Editing a nanobody against a Riflebacteria acylphosphatase

The target, an acylphosphatase from unclassified Candidatus Riflebacteria (possibly one domain of the protein): MAENELIRIRLLVRGRVQGVGFRRFVWRVAQSLPIGGWVKNQPEGSVEIEACGAIGHIGHFISDVRAGSFLSRVDEIEELRREKLNQMPDAVFEIR

The starting binder, a nanobody: QVQLQESGGGLVQAGGSLRLSCAASGGVSIITAMGWFRQAPGKEREFVAASRISTGTKYYADSVRGRFTISRDNAKNTVYLEMNSLKPEDTAVYYCAAGTDRYANAYEQSSYAFWGQGTQVTVSS

This is the structural model for those sequences.
């Protein structure tokens, strides 16, 4: 695959990632990149993310998310699935 | 050039634990992902778990999620598979694999260019 190919990925982030401002942090990382999608808390304590964009930009996004914010601790990121996109969705990155 | 050496296989009772290791040597700078596949007698080789090197992103088959953990020693070019709550259906030859295309789908066997010789894991009931 080429780094400019568009994809949609689904990620699951585990660690101390709820109740510490982590979703706002992820949203800020996303604002610095040409990516769309969303972030939400899961009942079991993880955070789920959907990210849409060029593979290269998604790579940067994942690296920044893994570093985490001051109050958070990212222990693991799992990619649940991905799909190729023909065009970017119109939606901006949102907190859910 | 890239060579993968597995260790840690053996016989264990159901419910038990085992830790596999895979050390990479040779031209390791080209490796972008490492992972584990397994093949039971009479079955096709199937994906178990993988990790991307640069981001640390993990991949797990549904059948092992929550029981197996993949990890990597960043200094040693070694990946580990910690296998807990083992079941007889986990019995297989486990193969280490390494890929060099950082954009390839880590679940797919075709994404991996280098393979170890395999190590037998046997889970008795």
């Amino acid at each position: 695959m080429a780094e400019n190919e568009l994809i949609r990925i689904r990620l699951l982030v585990r660690g101390r990632v709820q109740g510490v401002g982590f979703r706002r942090f992820v949203w800020r990382v996303a604002q610095s990149l040409p990516i769309g999608g969303w972030v939400k808390n899961q009942p079991e304590g993880s955070v789920e993310i959907e990210a849409c964009g060029a593979i290269g930009h998604i790579g940067h996004f994942i690296s920044d998310v893994r570093a985490g914010s001051f109050l958070s601790r990212v222990d693991e990121i799992e990619e649940l699935r991905r799909e190729k996109l023909n065009q970017m969705p119109d939606a901006v990155f949102e907190i859910r | 050039q890239v060579q993968l050496q597995e260790s840690g296989g053996g016989l264990v009772q159901a419910g038990g634990s085992l830790r596999l290791s895979c050390a990479a040597s040779g031209g390791v700078s080209i490796i972008t992902a490492m992972g584990w596949f397994r093949q039971a007698p009479g079955k096709e080789r199937e994906f178990v778990a993988a990790s991307r090197i640069s981001t640390g992103t993990k991949y797990y088959a549904d059948s092992v999620r929550g029981r197996f953990t993949i990890s990597r020693d960043n200094a040693k070019n070694t990946v580990y598979l910690e296998m807990n709550s083992l079941k007889p259906e986990d019995t297989a030859v486990y193969y280490c694999a390494a890929g060099t295309d950082r954009y390839a789908n880590a679940y797919e066997q075709s994404s991996y260019a280098f393979w170890g010789q395999g190590t037998q894991v046997t889970v008795s009931s």

The site has a helical part, including target Glu3, Ile55, Ile62 and Arg66, and a highly charged stretch of strand from Glu76 to Arg82. The binder's CDR2 lies against target Ile62, Arg66 and the strand, framework Tyr60 and Arg65 meet target Glu78, and CDR3 reaches toward the target's N-terminus. Residues are numbered sequentially along each chain, without an antibody numbering scheme.

All structures and binding outcomes here are predicted, and none is measured. Each round is compared with the parent sequence, the best design up to that point.

1. With p.Gly56Ala + p.Lys58His + p.Tyr103His, the modelled interface is essentially unchanged, and the parent sequence stays. Binder Ala56 keeps the backbone hydrogen bond to target Arg66. His58 removes a positive charge near that arginine and hydrogen-bonds to target Glu76, as binder Tyr60 now does too. His103 still rests on target Ala2 and Ile55 but exchanges its contact with Glu3 for Met1. Gains and losses may cancel.

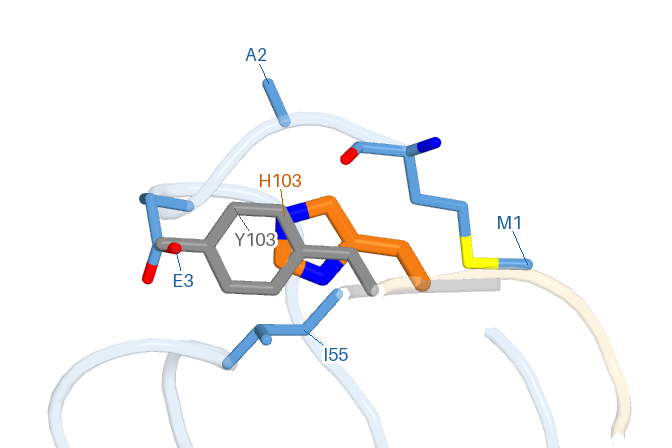
The p.Tyr103His edit beside target Met1, Ala2, Glu3 and Ile55, with the old side chain gray, the new one orange and target residues blue. Here and below, any dashes link polar atoms that lie close in one sampled model; the description keeps to bonds found in a majority of the models.

2. The edit p.Tyr103Phe makes the modelled interaction much weaker and is dropped. In CDR3, Tyr103 lies against target Ala2, Glu3 and Ile55 and hydrogen-bonds to Glu3, whereas the variant cannot be placed reliably. Phenylalanine lacks only the hydroxyl, which suggests that this polar group matters in the starting design.

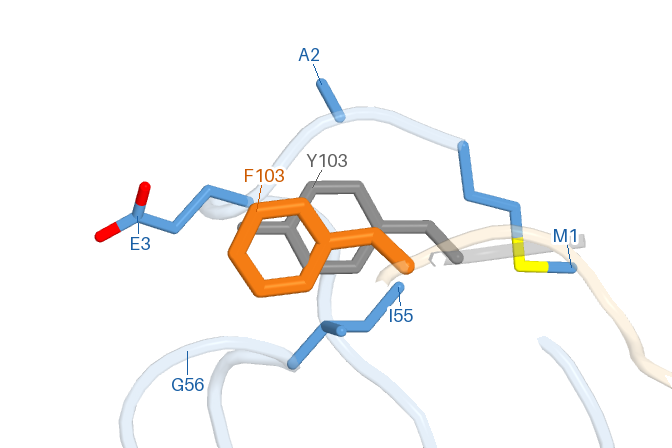
The p.Tyr103Phe edit with target Met1, Ala2, Glu3 and Ile55.

3. Under p.Thr55Ala + p.Gly56Met + p.Asp101Gly, the modelled interface deteriorates sharply, and the edits are discarded. In the parent sequence, Thr55 leans on target Ile62, the backbones of Thr55 and Gly56 bond to target Arg66, and Asp101 only grazes target Met1. No dependable complex emerges. Trimming Thr55 could cost packing, but the effects cannot be separated.

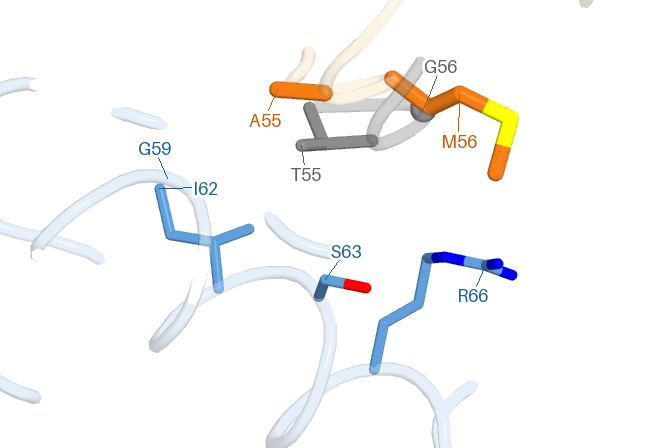
The p.Gly56Met and p.Thr55Ala edits with target Gly59, Ile62, Ser63 and Arg66.

4. After p.Thr55Tyr, the modelled interaction is far weaker, so threonine stays. This small, branched CDR2 residue sits against the target helix at Ile62, with its backbone bonded to target Arg66. The tyrosine variant finds no convincing placement, plausibly because a ring is too large so close to the helix.

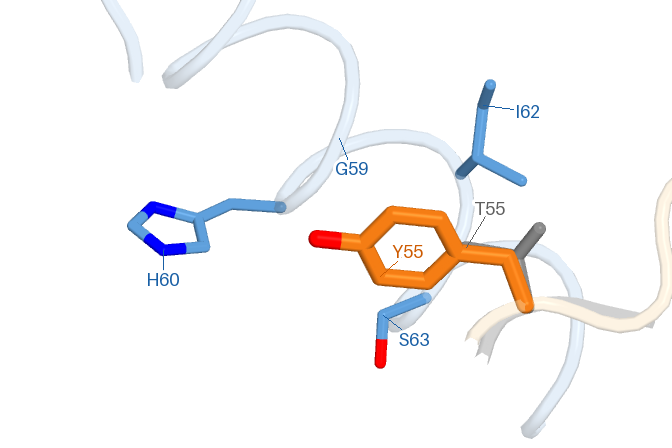
The p.Thr55Tyr edit with target Gly59, His60, Ile62 and Ser63.

5. With p.Thr57Val, the modelled interface improves greatly, and the variant becomes the parent sequence. Binder Thr57 rests on target Glu79, while Val57 also reaches target Ile62 and Ile77. Replacing a hydroxyl with a methyl preserves the shape and probably suits this hydrophobic patch between helix and strand. In CDR3, Asn105 now settles against target Arg82.

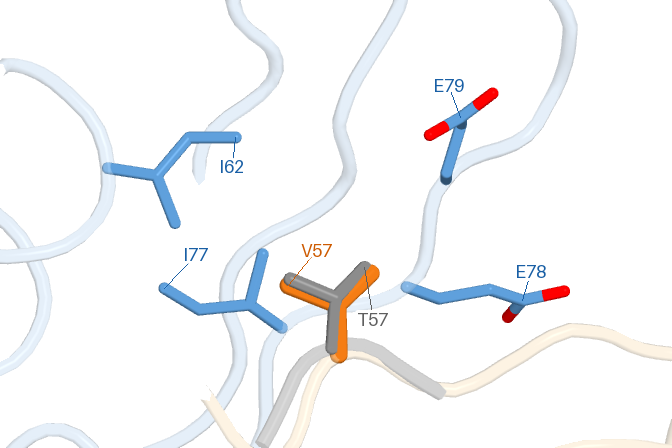
The p.Thr57Val edit with target Ile62, Ile77, Glu78 and Glu79.

6. The modelled interaction gets weaker with p.Ala106Pro, which is not kept. Binder Ala106 has no lasting contact, and proline merely brushes target Arg82. Elsewhere, binder Lys58 gains a salt bridge to target Glu76 and Tyr107 meets target Arg82, but Arg65 loses its packing on target Glu78 and Tyr103 its backbone bond to Arg82. Proline's constrained backbone may reshape CDR3 unfavorably.

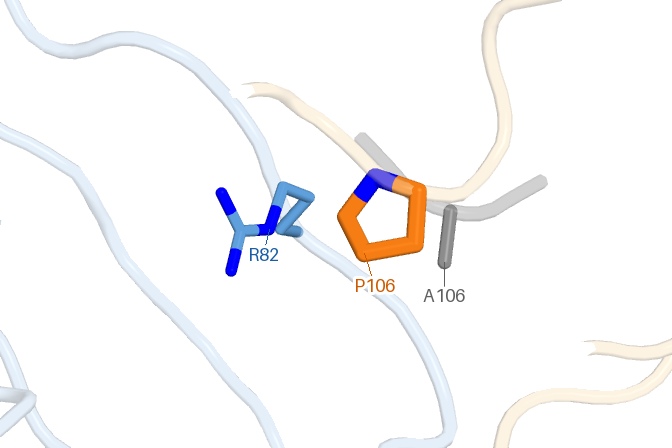
The p.Ala106Pro edit with target Arg82.

7. When p.Tyr103Phe is made in the Val57 background, the modelled interface deteriorates severely, and tyrosine is retained. Phe103 stays against target Glu3 and Ile55, but lacks tyrosine's contact with target Met1 and its backbone hydrogen bond to target Arg82. A hydroxyl takes no direct part in that bond, so its removal may act by shifting the loop.

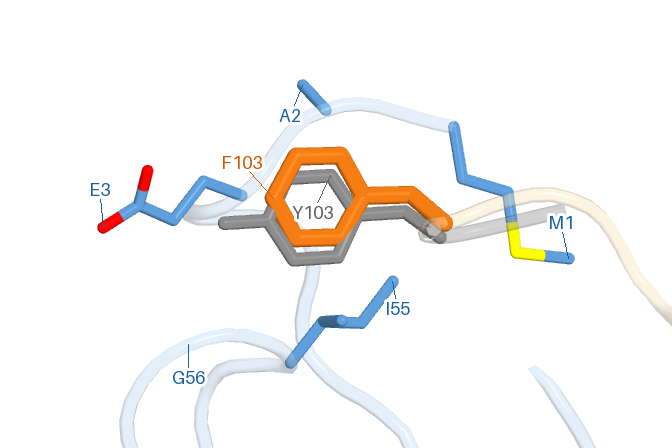
The p.Tyr103Phe edit in the Val57 background, with target Met1, Ala2, Glu3 and Ile55.

8. The edit p.Ala104Gly leaves the modelled interaction about level, and the parent sequence stands. Binder Ala104 only skims target Arg82, and glycine makes similarly faint contact with Arg82 and Met1. This CDR3 methyl group appears to contribute little.

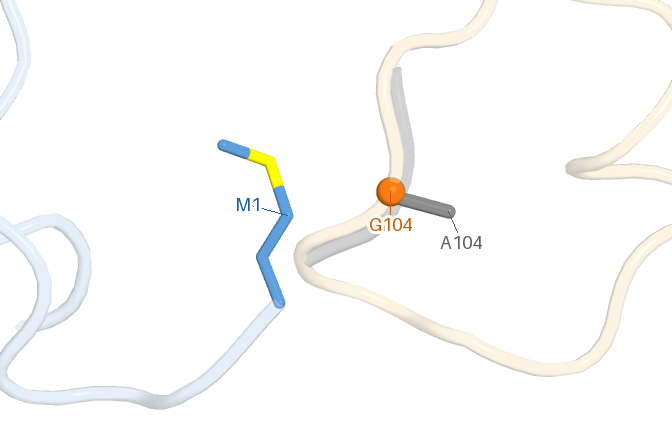
The p.Ala104Gly edit with target Met1.

9. With p.Arg52Asp, the modelled interface deteriorates, and the edit is set aside. Arg52 in CDR2 lies near the like charge of target Arg82, so an acid might seem a natural partner, yet the short aspartate makes no stable contact. The binder also loses Tyr59's hydrogen bond to target Glu79, Arg65's packing on target Glu78 and Tyr103's backbone bond to target Arg82. Arg52 may help position its neighbors.

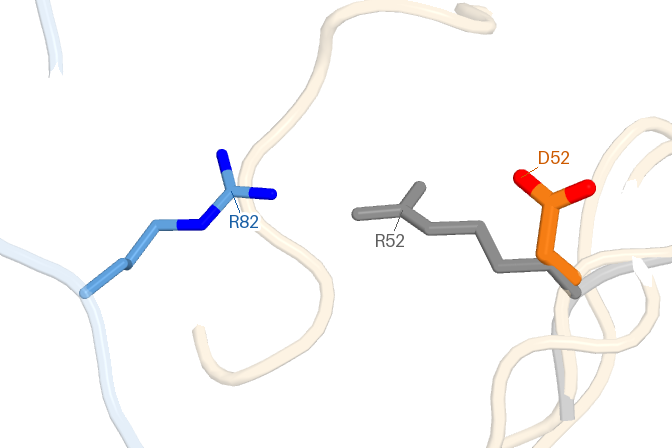
The p.Arg52Asp edit with target Arg82.

10. The edit p.Asn105Gly yields a much weaker modelled interaction and goes no further. Asn105 in CDR3 lies against target Arg82, and with glycine the binder has no well-defined position on the target. Losing the side chain removes that packing and may also loosen the loop.

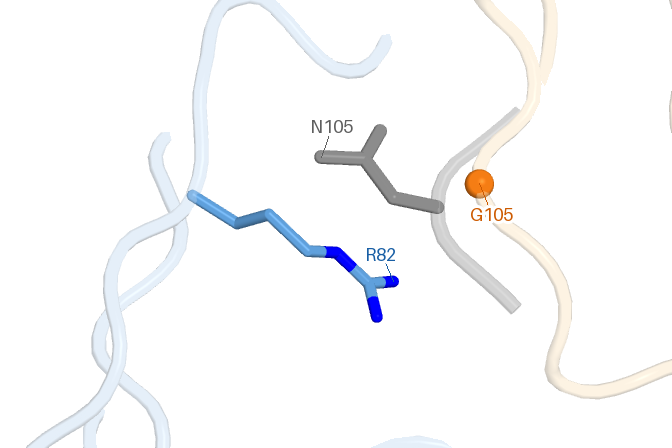
The p.Asn105Gly edit with target Arg82.

11. With p.Asn105Lys, the modelled interface deteriorates steeply, so asparagine remains. A long, positive side chain replaces the neutral amide beside target Arg82, and the predicted placement becomes uncertain. Repulsion could contribute, but it cannot explain the glycine result, so the fit of asparagine itself seems important.

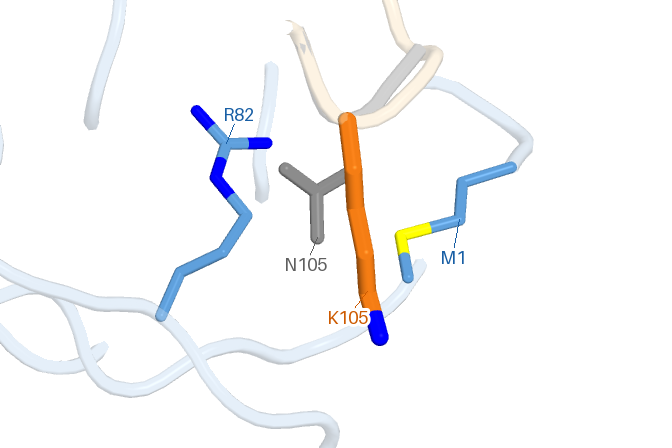
The p.Asn105Lys edit with target Met1 and Arg82.

12. Following p.Gly56Arg, the modelled interaction holds roughly steady, and the edit is not adopted. In the parent sequence, Gly56 has only glancing contact with target Arg66 and Ile77. Arginine lies against Arg66 while bringing a like charge close to it. The position evidently has room, and the added packing may offset the repulsion.

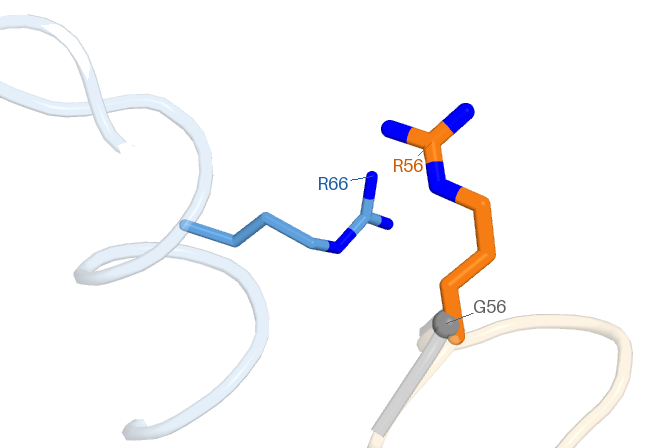
The p.Gly56Arg edit with target Arg66.

13. The modelled interaction gets stronger with p.Thr55Val, and this variant is the new parent sequence. The binder's backbone bond to target Arg66 persists, while the side chain's packing moves from target Ile62 to Ser63 and Arg66. Unlike tyrosine, valine matches threonine in size, and its nonpolar surface probably sits more comfortably against the helix.

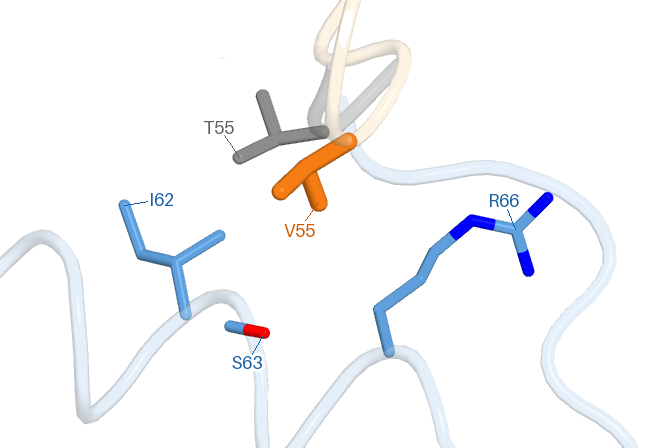
The p.Thr55Val edit with target Ile62, Ser63 and Arg66.

14. Under p.Lys58Trp, the modelled interface deteriorates drastically, and lysine is kept. Binder Lys58 rests on target Glu76, and its backbone pairs with target Ile77 and Glu79 as adjoining strands do. No trustworthy arrangement is found with tryptophan. Since histidine is tolerated in round 1, alongside other edits, bulk that disturbs the pairing is a likelier cause than lost charge alone.

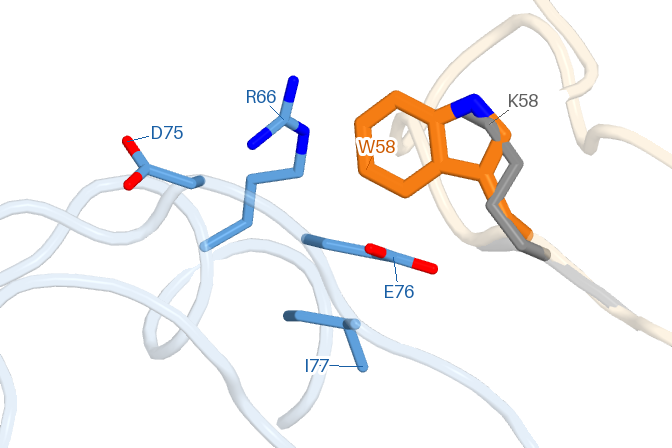
The p.Lys58Trp edit with target Arg66, Asp75, Glu76 and Ile77.

15. With p.Gly56Glu + p.Tyr103Phe + p.Tyr107Phe, the modelled interface improves, and all three edits enter the parent sequence. Where binder Gly56 only grazes target Ile77, Glu56 forms a salt bridge and a backbone bond with target Arg66. Binder Lys58 gains a salt bridge to target Glu76. Phe103 keeps its packing on target Glu3 and Ile55, but loses Met1 and the hydrogen bonds to Glu3 and Arg82. Phe107 gives up hydrogen bonds to the target backbone at Glu79 and Leu80, and lies against Leu80 and Arg81. The new charge pairs may outweigh these losses, though no edit can be credited alone. Phe103, so costly by itself in earlier backgrounds, is accommodated here.

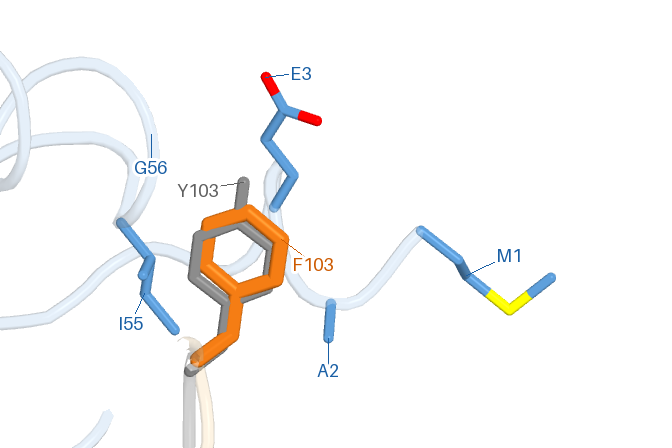
The p.Tyr103Phe edit in round 15, with target Met1, Ala2, Glu3 and Ile55.

16. The edit p.Tyr59Asp makes the modelled interaction far weaker and is rejected. Tyr59 in CDR2 both lies against target Glu79 and hydrogen-bonds to it, and the variant has no reliable docking. Aspartate removes the ring and puts a negative charge near a glutamate, either of which could be responsible.

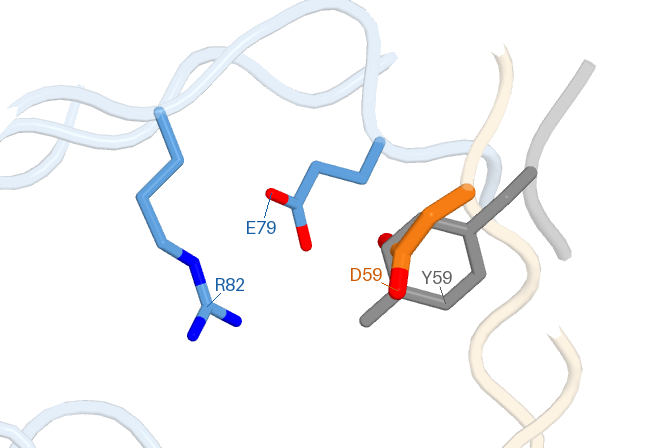
The p.Tyr59Asp edit with target Glu79 and Arg82.

17. With p.Phe103His + p.Ala104Gln + p.Asn105Tyr, the modelled interface deteriorates heavily, and the parent sequence is unchanged. Its Phe103 covers target Glu3 and Ile55, while Ala104 skims target Arg82 and Asn105 rests on it. The rewritten CDR3 gives no credible complex. Earlier results make the loss of Asn105 a suspect, but this round does not isolate it.

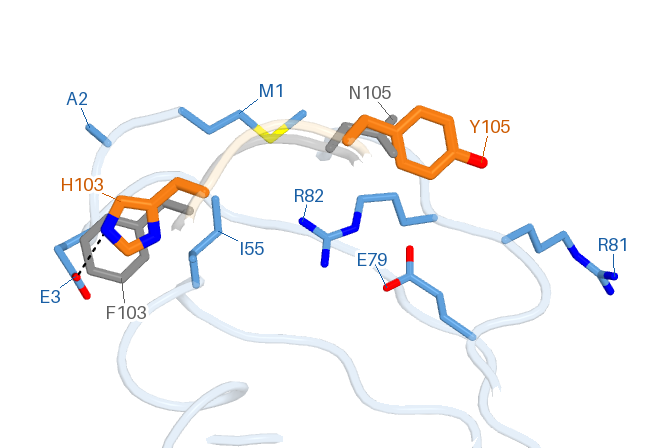
The p.Phe103His and p.Asn105Tyr edits with target Glu3, Ile55, Glu79, Arg81 and Arg82.

18. After p.Asn105Leu, the modelled interaction becomes much weaker, and the edit is left behind. Leucine is close to asparagine in size but offers no polar group beside target Arg82, and the binder's position is unresolved. Taken with the other replacements, this suggests a need for a compact amide, perhaps to shape CDR3. The packing contact alone does not explain such selectivity.

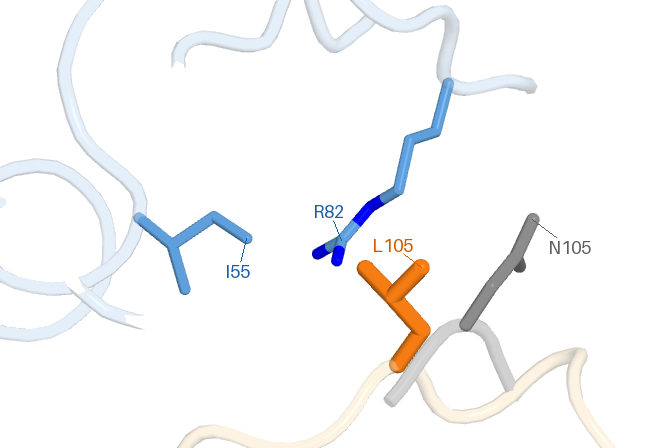
The p.Asn105Leu edit with target Ile55 and Arg82.

19. With p.Val57Tyr, the modelled interface deteriorates markedly, so valine stays. Binder Val57 nestles against target Ile77 and Glu79, next to the paired backbones, and the tyrosine variant cannot be placed with any certainty. A spot that favors valine over threonine is probably too confined for a large ring.

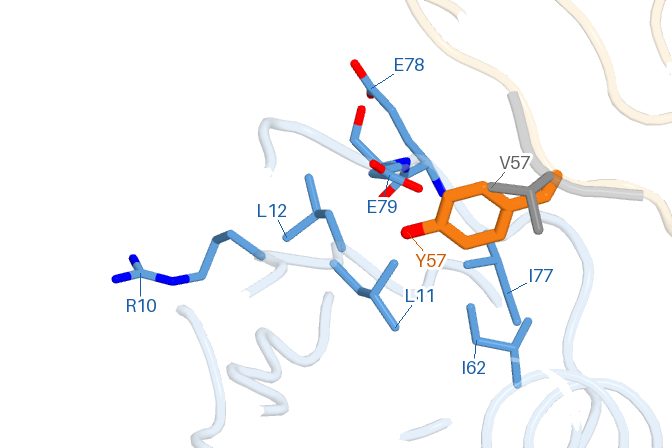
The p.Val57Tyr edit laid onto the parent sequence's pose, with target Leu11, Ile62, Ile77, Glu78 and Glu79.

The best design overall comes from round 15 and carries p.Thr55Val + p.Gly56Glu + p.Thr57Val + p.Tyr103Phe + p.Tyr107Phe. Its modelled interaction is far stronger than that of the starting binder, and its interface is predicted with confidence.

The final sequence: QVQLQESGGGLVQAGGSLRLSCAASGGVSIITAMGWFRQAPGKEREFVAASRISVEVKYYADSVRGRFTISRDNAKNTVYLEMNSLKPEDTAVYYCAAGTDRFANAFEQSSYAFWGQGTQVTVSS

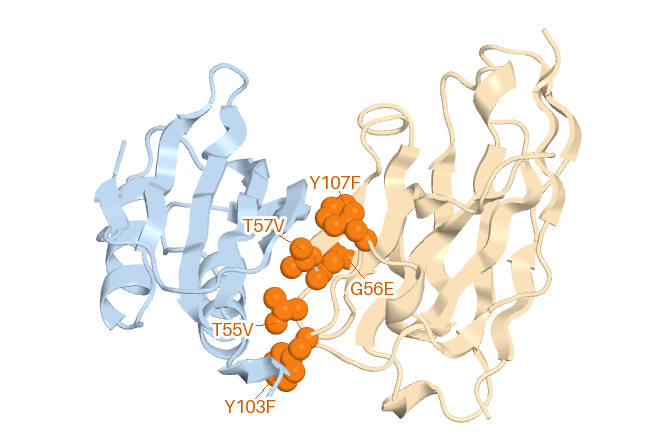
The whole final complex, with the target pale blue, the binder pale orange and the side chains that differ from the start as orange spheres.

Against this target, the predictions favor a CDR2 whose backbone pairs with the strand at Ile77 and Glu79, supported by small, branched, nonpolar side chains. Binder Val57 against target Ile77 and Glu79 gives the largest predicted gain, and Val55 against target Ile62, Ser63 and Arg66 adds to it. Around them, the favored design matches charges, pairing binder Glu56 with target Arg66, Lys58 with target Glu76, and Arg65 with target Glu78, although these pairs are not tested separately. Binder Tyr59 supplies a ring and a hydrogen bond for target Glu79.

In CDR3, the predictions favor asparagine at 105 beside target Arg82, an aromatic ring at 103 over target Glu3 and Ile55, and another at 107 by target Leu80 and Arg81. Phenylalanine at 103 is favored only together with Glu56 and Phe107 in the Val55 and Val57 background. The models argue against large rings at binder positions 55, 57 and 58, proline at 106, every tested replacement of Asn105, and aspartate at 59 or 52, even though the last removes an apparent charge conflict.